The target is methionine--tRNA ligase from the Patescibacteria group, possibly a single domain of it.

Target sequence: MTIKQKPNVSYDDFLKLDLRVGTIVSADDLENSNKLIKMIVDDGGDKRQIIAGIKKQYKVEDLVGKQVVFIANLEPREIAGLVSNGMILASHTGDDLPVVLIPERAVPDGSQIS

Starting nanobody, numbered sequentially along the chain: QVKLEESGGGLVQAGGSLRLSCAASERPPGLHAMAWFRQAPGAEREFVAVILWTNDYTYYADSVKGRFTISRDNAKVTVYLQMNNLKREDTAVYFCAVTTRTGGIRRASRYSYWGQGTQVTVSS

The two are predicted to dock like this:
């Protein structure tokens, strides 16, 4: 099966994305949700709330201390009555069982992605 | 290879204090966290405290919150555990551990380098 490629983007368009490494410094299950986890991500300059549908794949205990790749300049979204600022990047294949992207080894929080 | 050397253990009366130290022989590439675990006789090794090297966040087992404080000296690649108001149930061998992996920081299986341990004995 051939995966269809999206149209090309310019390098300048790519540069508009603020992709960084941050550490999940706290994580909480959302009561009454079987999908959502509320996280605080610290990128060395800011702490921000990010909400993601990864509960089927991750326990909150295993998320704390994890470094992740996230987009910092996504417009805020309301999810389950809470504000989510940015989005953690994850793989999405087949079963809709996302796996988060992490740096191969620990790097400084706030490290830029290119 | 990273070698970890713990010190500061000993015999102390209940209510007393001890300060443990653990020095790494070198900084491993991608050092993420240094942690303390403990093991009482006949029990499994349990998590005590961890400090993240990248951002200095600290996390504690519920049983030690408010009594123990983990800290570090980055230049010396050394972690400390200040243990106050010690109780008999704190008696254990205390192990220092290091990981370069992120996440699961309370799980012993995530840690690649371990010290040989230092005995802490709390008497009444």
């Amino acid at each position: 099966m051939t995966i269809k490629q999206k149209p090309n983007v310019s390098y300048d368009d790519f540069l508009k994305l603020d992709l960084r490494v941050g550490t999940i410094v706290s994580a909480d299950d959302l009561e009454n949700s079987n999908k959502l986890i509320k996280m605080i991500v610290d990128d060395g300059g800011d702490k921000r709330q990010i909400i993601a549908g990864i509960k089927k794949q991750y326990k909150v205990e295993d998320l704390v201390g994890k470094q992740v790749v996230f987009i910092a300049n996504l417009e805020p979204r309301e999810i389950a009555g809470l504000v989510s600022n940015g989005m953690i990047l994850a793989s999405h294949t087949g079963d809709d069982l996302p796996v988060v992207l992490i740096p191969e080894r620990a790097v400084p929080d706030g490290s830029q992605i290119s | 290879q990273v070698k970890l050397e713990e010190s500061g253990g000993g015999l102390v009366q209940a209510g007393g204090s001890l300060r443990l130290s653990c020095a790494a022989s070198e900084r491993p590439p991608g050092l993420h966290a240094m942690a303390w675990f403990r093991q009482a006789p006949g029990a499994e090794r349990e998590f005590v405290a961890v400090i993240l090297w990248t951002n200095d966040y600290t996390y504690y087992a519920d049983s030690v919150k408010g009594r123990f404080t983990i800290s570090r000296d980055n230049a010396k690649v050394t972690v400390y555990l200040q243990m106050n108001n010690l109780k008999r149930e704190d008696t254990a061998v205390y192990f220092c551990a290091v990981t370069t992996r992120t996440g699961g920081i309370r799980r012993a299986s995530r840690y690649s380098y371990w010290g040989q341990g230092t005995q802490v004995t709390v008497s009444s």

All structures and outcomes here are computed predictions, and none has been confirmed by experiment.

## Candidate 1: Y57E

Q: Hypothetically, would Y57E make this binder worse at binding the target or better?

A: Much worse, the prediction says. The binder's Tyr57, in CDR2, rests against target Val25 and hydrogen-bonds to Asp42 and Lys47. With glutamate, no reliable complex emerges. Losing the ring and bringing negative charge near Asp42 may both hurt.

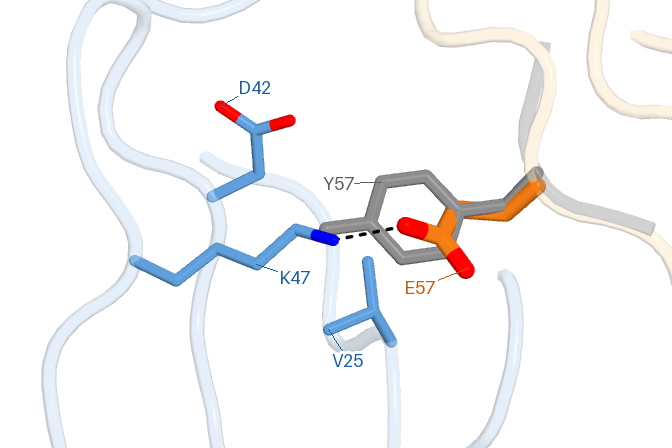
Y57E beside target Val25, Asp42 and Lys47, with the old side chain gray, the new one orange and target residues blue. Here and below, any dashes link polar atoms that lie close in one sampled model; only those that persist from model to model count as bonds in the text.

## Candidate 2: G104N

Q: Is G104N likely to strengthen binding?

A: No, it probably weakens it greatly. Gly104, in CDR3, forms a backbone-to-backbone hydrogen bond with the target's helical Asp62. The asparagine version cannot be placed with confidence, perhaps because this close approach leaves little room.

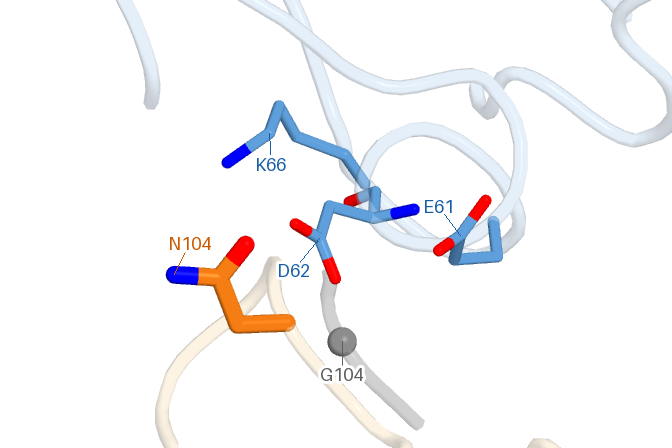
G104N near target Glu61, Asp62 and Lys66.

## Candidate 3: L31Y+T54H

Q: Does L31Y+T54H strengthen predicted binding?

A: No, it gets weaker. In CDR1, leucine and tyrosine at 31 both only graze target Ala106. In CDR2, Thr54 brushes a patch including target Thr23, Gln67 and Asp109, while histidine brushes just Val107 and Pro108. Such faint contacts do not explain the loss.

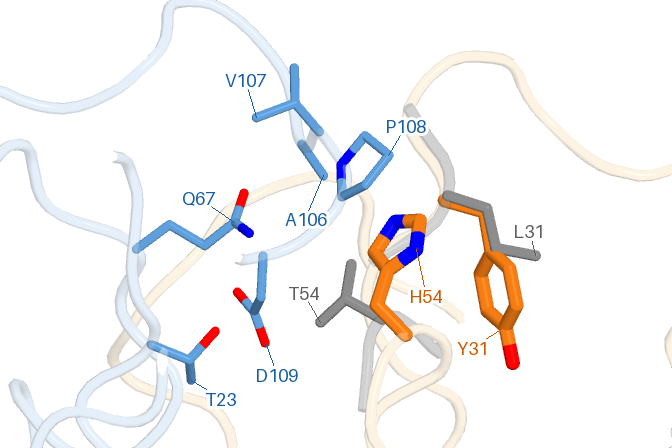
L31Y+T54H with target Thr23, Ala106, Val107 and Pro108.

## Candidate 4: L52Y+N55H

Q: Would L52Y+N55H be expected to make binding worse or better?

A: Much worse. In CDR2, Leu52 lightly meets target Thr23 and Gly65, and Asn55 hydrogen-bonds to target Asp109. With both enlarged, no dependable binding mode appears. Crowding or a lost bond could be responsible.

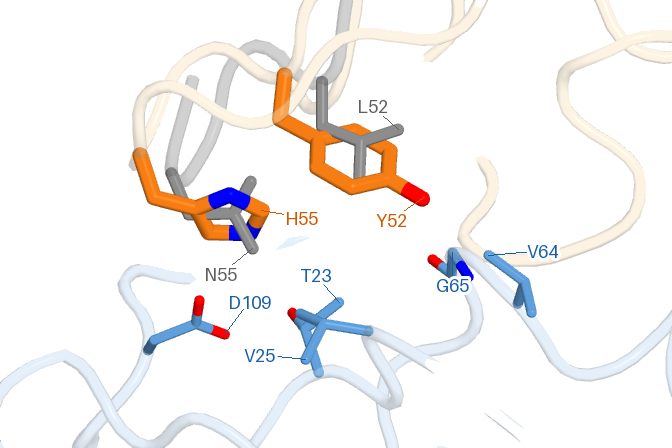
L52Y+N55H near target Thr23, Gly65 and Asp109.

## Candidate 5: Y59H+T102I

Q: Is Y59H+T102I likely to improve binding?

A: No, a large loss is predicted. CDR2's Tyr59 hydrogen-bonds to the backbone of target Val25 and leans on Val64. CDR3's Thr102 sits against target Lys66, Gln67 and Ala106, bonding to Gln67's backbone. Both hydroxyls disappear and the placement becomes uncertain, so neither substitution can be singled out.

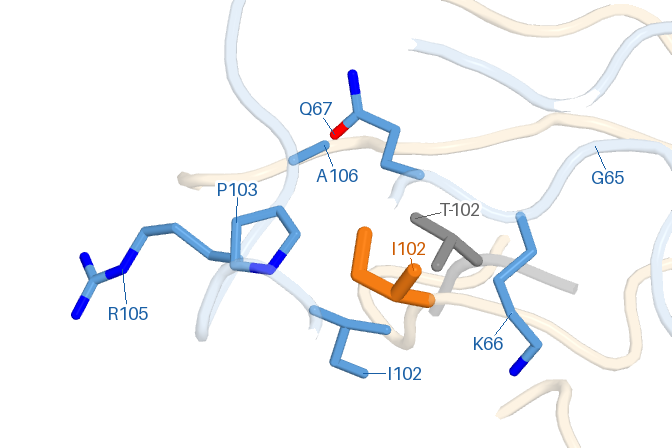
T102I near target Lys66, Gln67 and Ala106.

## Candidate 6: Y57F

Q: Does Y57F strengthen binding in the model?

A: No, it gets far weaker, with no trustworthy complex. Phenylalanine keeps the ring that could cover target Val25 but lacks the hydroxyl, which suggests that the hydrogen bonds to Asp42 and Lys47 matter greatly.

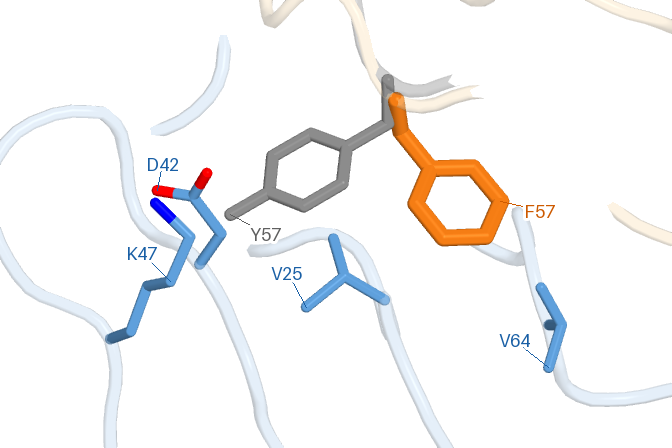
Y57F beside target Val25, Asp42 and Lys47.

## Candidate 7: T102S+G104S

Q: Hypothetically, would T102S+G104S make binding worse or better?

A: Better, by prediction, and this becomes the best design so far. Ser102 loses contact with target Ala106 but keeps Lys66 and the bond to Gln67's backbone. Ser104 retains the backbone bond to target Asp62, nestles against it and adds another hydrogen bond. Between them, the binder's Gly103 gains a backbone bond to target Gly65. Small polar side chains seem to let CDR3 settle closer, though the credit belongs to the pair.

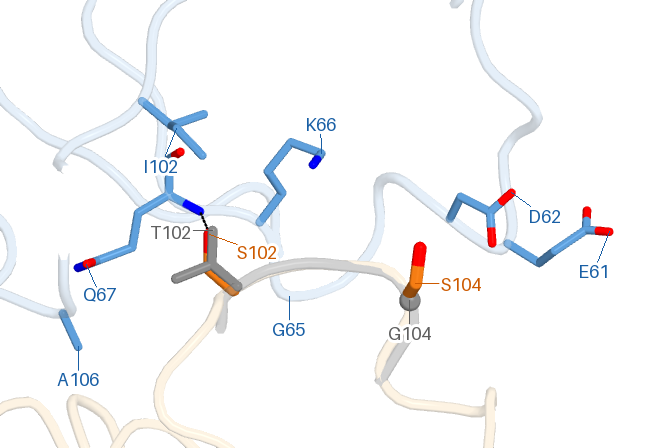
T102S+G104S with target Asp62, Gly65, Lys66 and Gln67.

## Candidate 8: Y59F

Q: Is Y59F likely to strengthen binding?

A: No, it probably weakens it sharply, and the model cannot settle on a complex. Phenylalanine could still lean on target Val64, but removing the hydroxyl removes what appears to be a key bond to Val25's backbone.

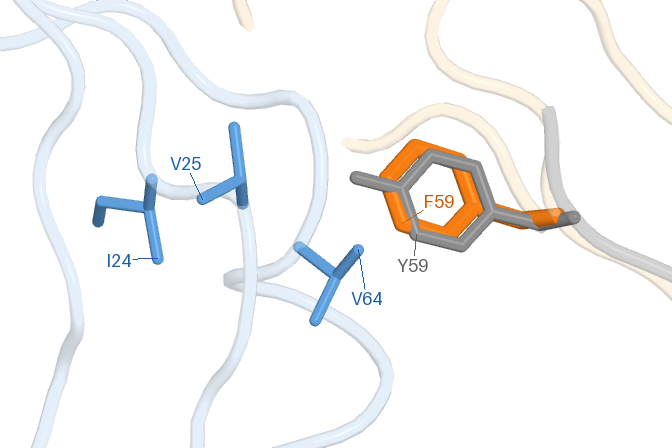
Y59F near target Ile24, Val25 and Val64.

## Candidate 9: G103Y

Q: Does G103Y strengthen computed binding?

A: No, it gets much weaker. Tyr103 lies against target Ile102 instead of bonding to Gly65. The binder's Ser102 rearranges its bonds and leaves target Lys66, while Ser104 loses its backbone bond to Asp62. The bulky ring seems to displace the loop.

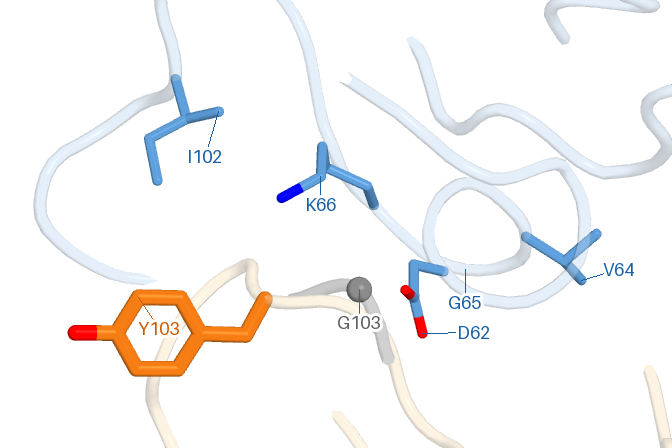
G103Y with target Asp62, Gly65, Lys66 and Ile102.

## Candidate 10: I105Y

Q: Would I105Y be expected to make binding worse or better?

A: Worse. CDR3's Ile105 covers target Val64 and Gly65. Tyrosine gives up Val64 and hydrogen-bonds to Gly65's backbone, while the binder's His32 and Gly103 lose their own bonds to Gly65. Despite new contacts elsewhere, it looks like a poor trade.

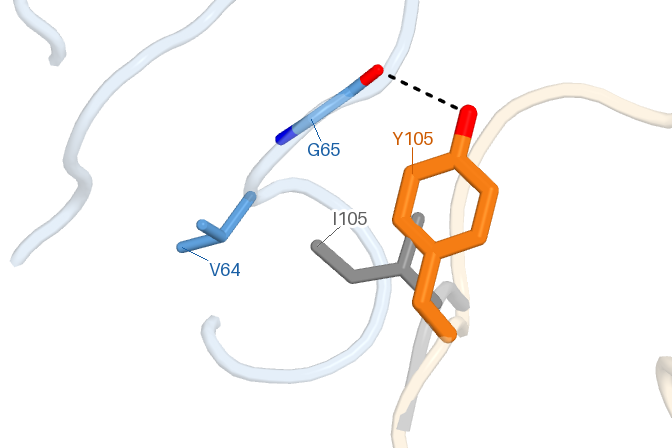
I105Y beside target Val64 and Gly65.

## Candidate 11: S102D

Q: Is S102D likely to tighten binding?

A: No, it probably loosens it greatly, leaving no convincing complex. Target Lys66 might seem to invite an acid, but aspartate is larger than serine and lacks a hydroxyl to donate to Gln67's backbone.

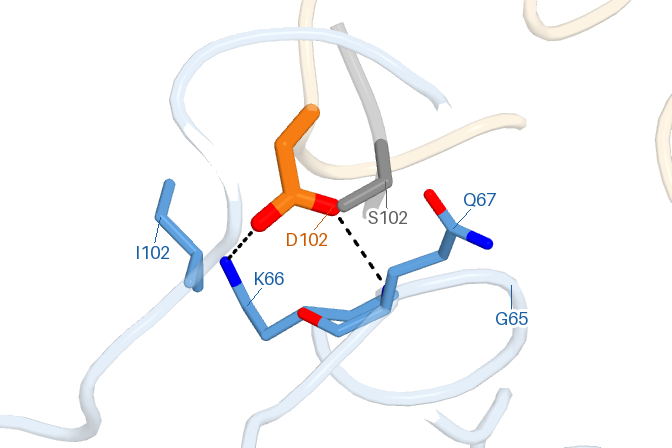
S102D near target Gly65, Lys66 and Gln67.

## Candidate 12: N55Y

Q: Does N55Y strengthen predicted binding?

A: No, it gets weaker. Tyr55 still hydrogen-bonds to target Asp109 and now presses against it and Asp42, but the binder shifts. Gly103 loses its bond to target Gly65, and Ser102 leaves Lys66. The local gain apparently costs CDR3 its fit.

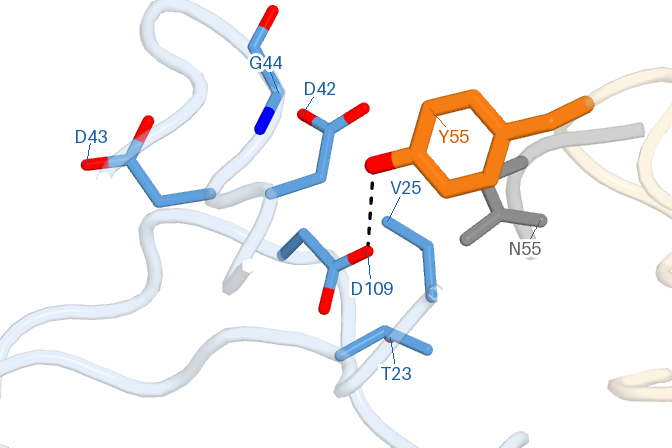
N55Y with target Asp42 and Asp109.

## Candidate 13: Y57L+S102R

Q: Hypothetically, would Y57L+S102R make binding worse or better?

A: Far worse in the model, which finds no reliable arrangement. Leucine cannot reproduce Tyr57's bonds to target Asp42 and Lys47, and arginine brings bulk and positive charge beside target Lys66. Either could be enough.

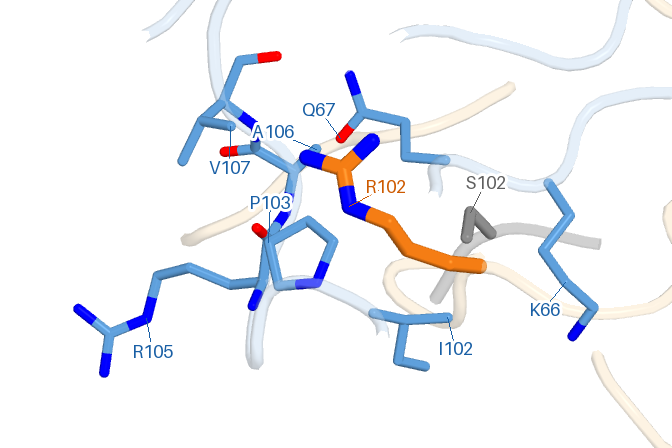
S102R laid onto the earlier design's pose, near target Lys66, Gln67 and Ala106.

## Candidate 14: S102K+S104R

Q: Is S102K+S104R likely to strengthen binding?

A: No, a steep drop is predicted, with no credible complex. Arginine could in principle pair with target Asp62, but both long, positive side chains probably crowd the serines' snug sites, near the target's own Lys59 and Lys66.

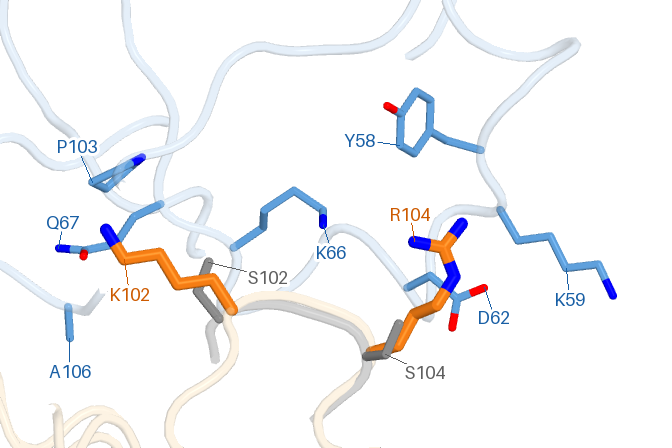
S102K+S104R laid onto the earlier design's pose, near target Lys59, Asp62 and Lys66.

## Candidate 15: T100M+A108V

Q: Does T100M+A108V strengthen binding in the model?

A: Yes, and both CDR3 substitutions join the best design so far. Thr100 skims target Arg105 and Ala106, methionine skims only Ala106, and neither residue at 108 makes steady contact. The binder's His32 now nestles against target Gly65. The contacts explain little, so the benefit may come through loop shape.

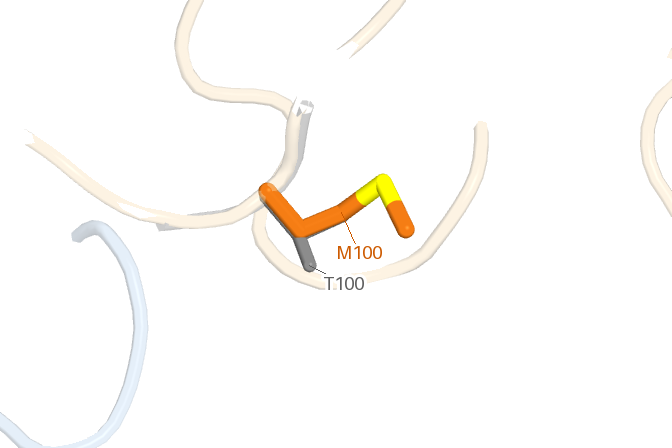
T100M, with no target residue close enough to be drawn.

## Candidate 16: H32F+Y57S

Q: Would H32F+Y57S be expected to make binding worse or better?

A: Worse. In CDR1, Phe32 gives up histidine's bond to the backbone of target Gly65, keeps touching Gly65 and Ala106, and adds Gln67. Ser57 only grazes target Val25 and loses Asp42 and Lys47, presumably because its hydroxyl cannot reach them.

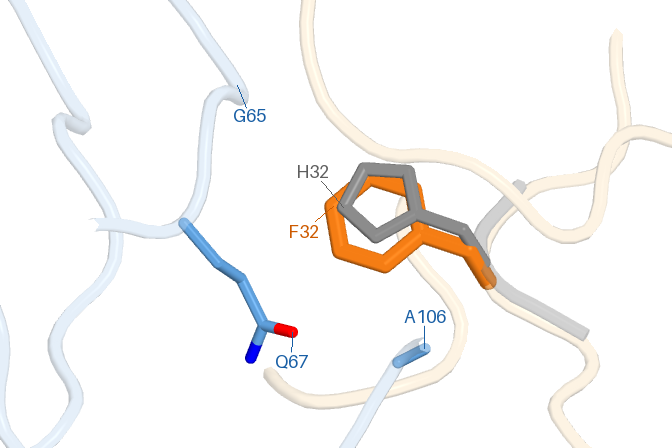
H32F beside target Gly65, Gln67 and Ala106.

## Candidate 17: H32F

Q: Is H32F alone likely to strengthen binding?

A: Yes, likely, making this the best design so far. Phe32 again spreads over target Gly65, Gln67 and Ala106, and that broader nonpolar contact seems to outweigh the lost hydrogen bond. This points to Y57S as the cause of the previous loss.

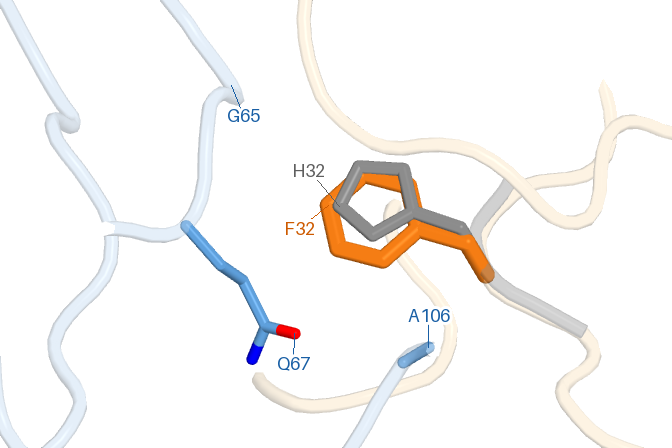
H32F with target Gly65, Gln67 and Ala106.

## Candidate 18: L52W+Y57T

Q: Does L52W+Y57T strengthen computed binding?

A: No, it gets far weaker, and the binder's position becomes uncertain. Threonine is probably too short to reach target Asp42 and Lys47, while tryptophan may crowd Thr23 and Gly65, which Leu52 only brushes. The effects cannot be separated.

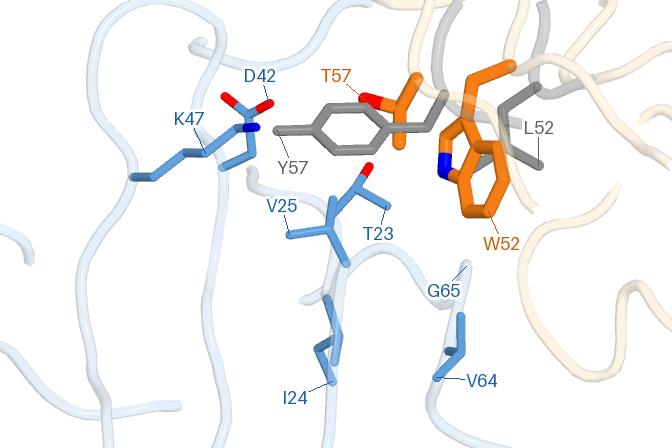
L52W+Y57T near target Thr23, Asp42, Lys47 and Gly65.

## Candidate 19: N55D

Q: Hypothetically, would N55D make binding worse or better?

A: Worse, by prediction. Aspartate matches asparagine's size but loses the hydrogen bond to target Asp109 and places negative charge near both it and Asp42. Repulsion probably outweighs Tyr57's added contact with target Lys47.

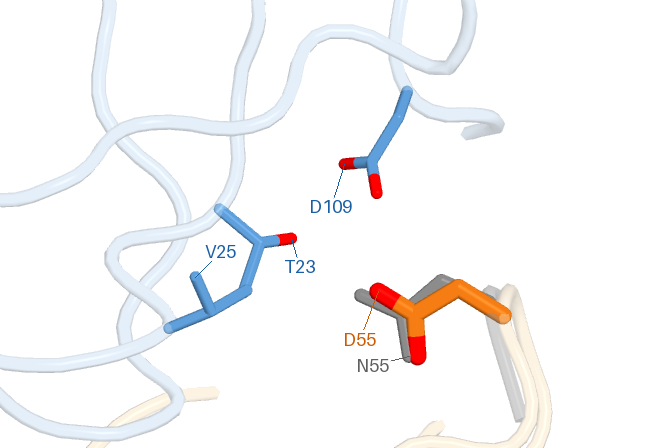
N55D near target Thr23, Val25 and Asp109.

## What this target wants

The best design overall is candidate 17, carrying H32F+T100M+T102S+G104S+A108V. Its modelled interface is confident, and it is predicted to bind far better than the starting nanobody.

Final sequence: QVKLEESGGGLVQAGGSLRLSCAASERPPGLFAMAWFRQAPGAEREFVAVILWTNDYTYYADSVKGRFTISRDNAKVTVYLQMNNLKREDTAVYFCAVTMRSGSIRRVSRYSYWGQGTQVTVSS

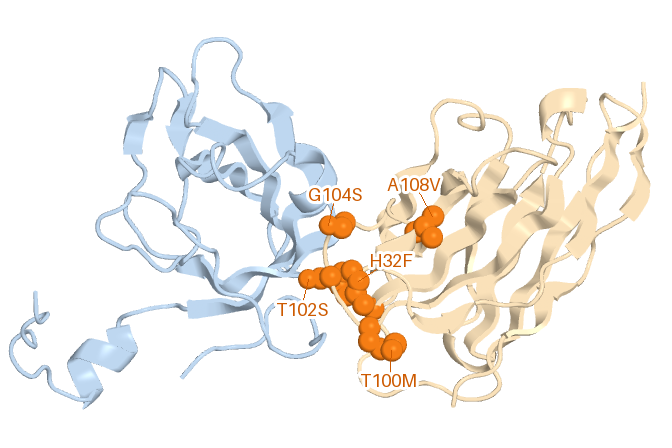
The final complex, with the target pale blue, the binder pale orange and side chains that differ from the start as orange spheres.

In CDR2, the predictions favor tyrosines at 57 and 59, whose hydroxyls reach target Asp42 and Lys47, and the backbone of Val25, respectively. Even phenylalanine is a poor replacement. Position 55 prefers a compact, neutral hydrogen-bond donor facing target Asp109.

In CDR3, they favor a small Ser102, Gly103 and Ser104 lying along target Gln67, Gly65 and Asp62. Beside them, Ile105 covers target Val64 and Gly65, and Arg107 keeps an untested salt bridge to Asp62. Met100 and Val108 help as a pair, for unclear reasons. In CDR1, position 32 prefers a nonpolar ring over target Gly65, Gln67 and Ala106.

The predictions argue against replacing either tyrosine, putting an acid at 55, or adding bulk or charge at 102 to 104. They also discourage large rings at 55 and 105, where new contacts come at the expense of CDR3's backbone bond to target Gly65.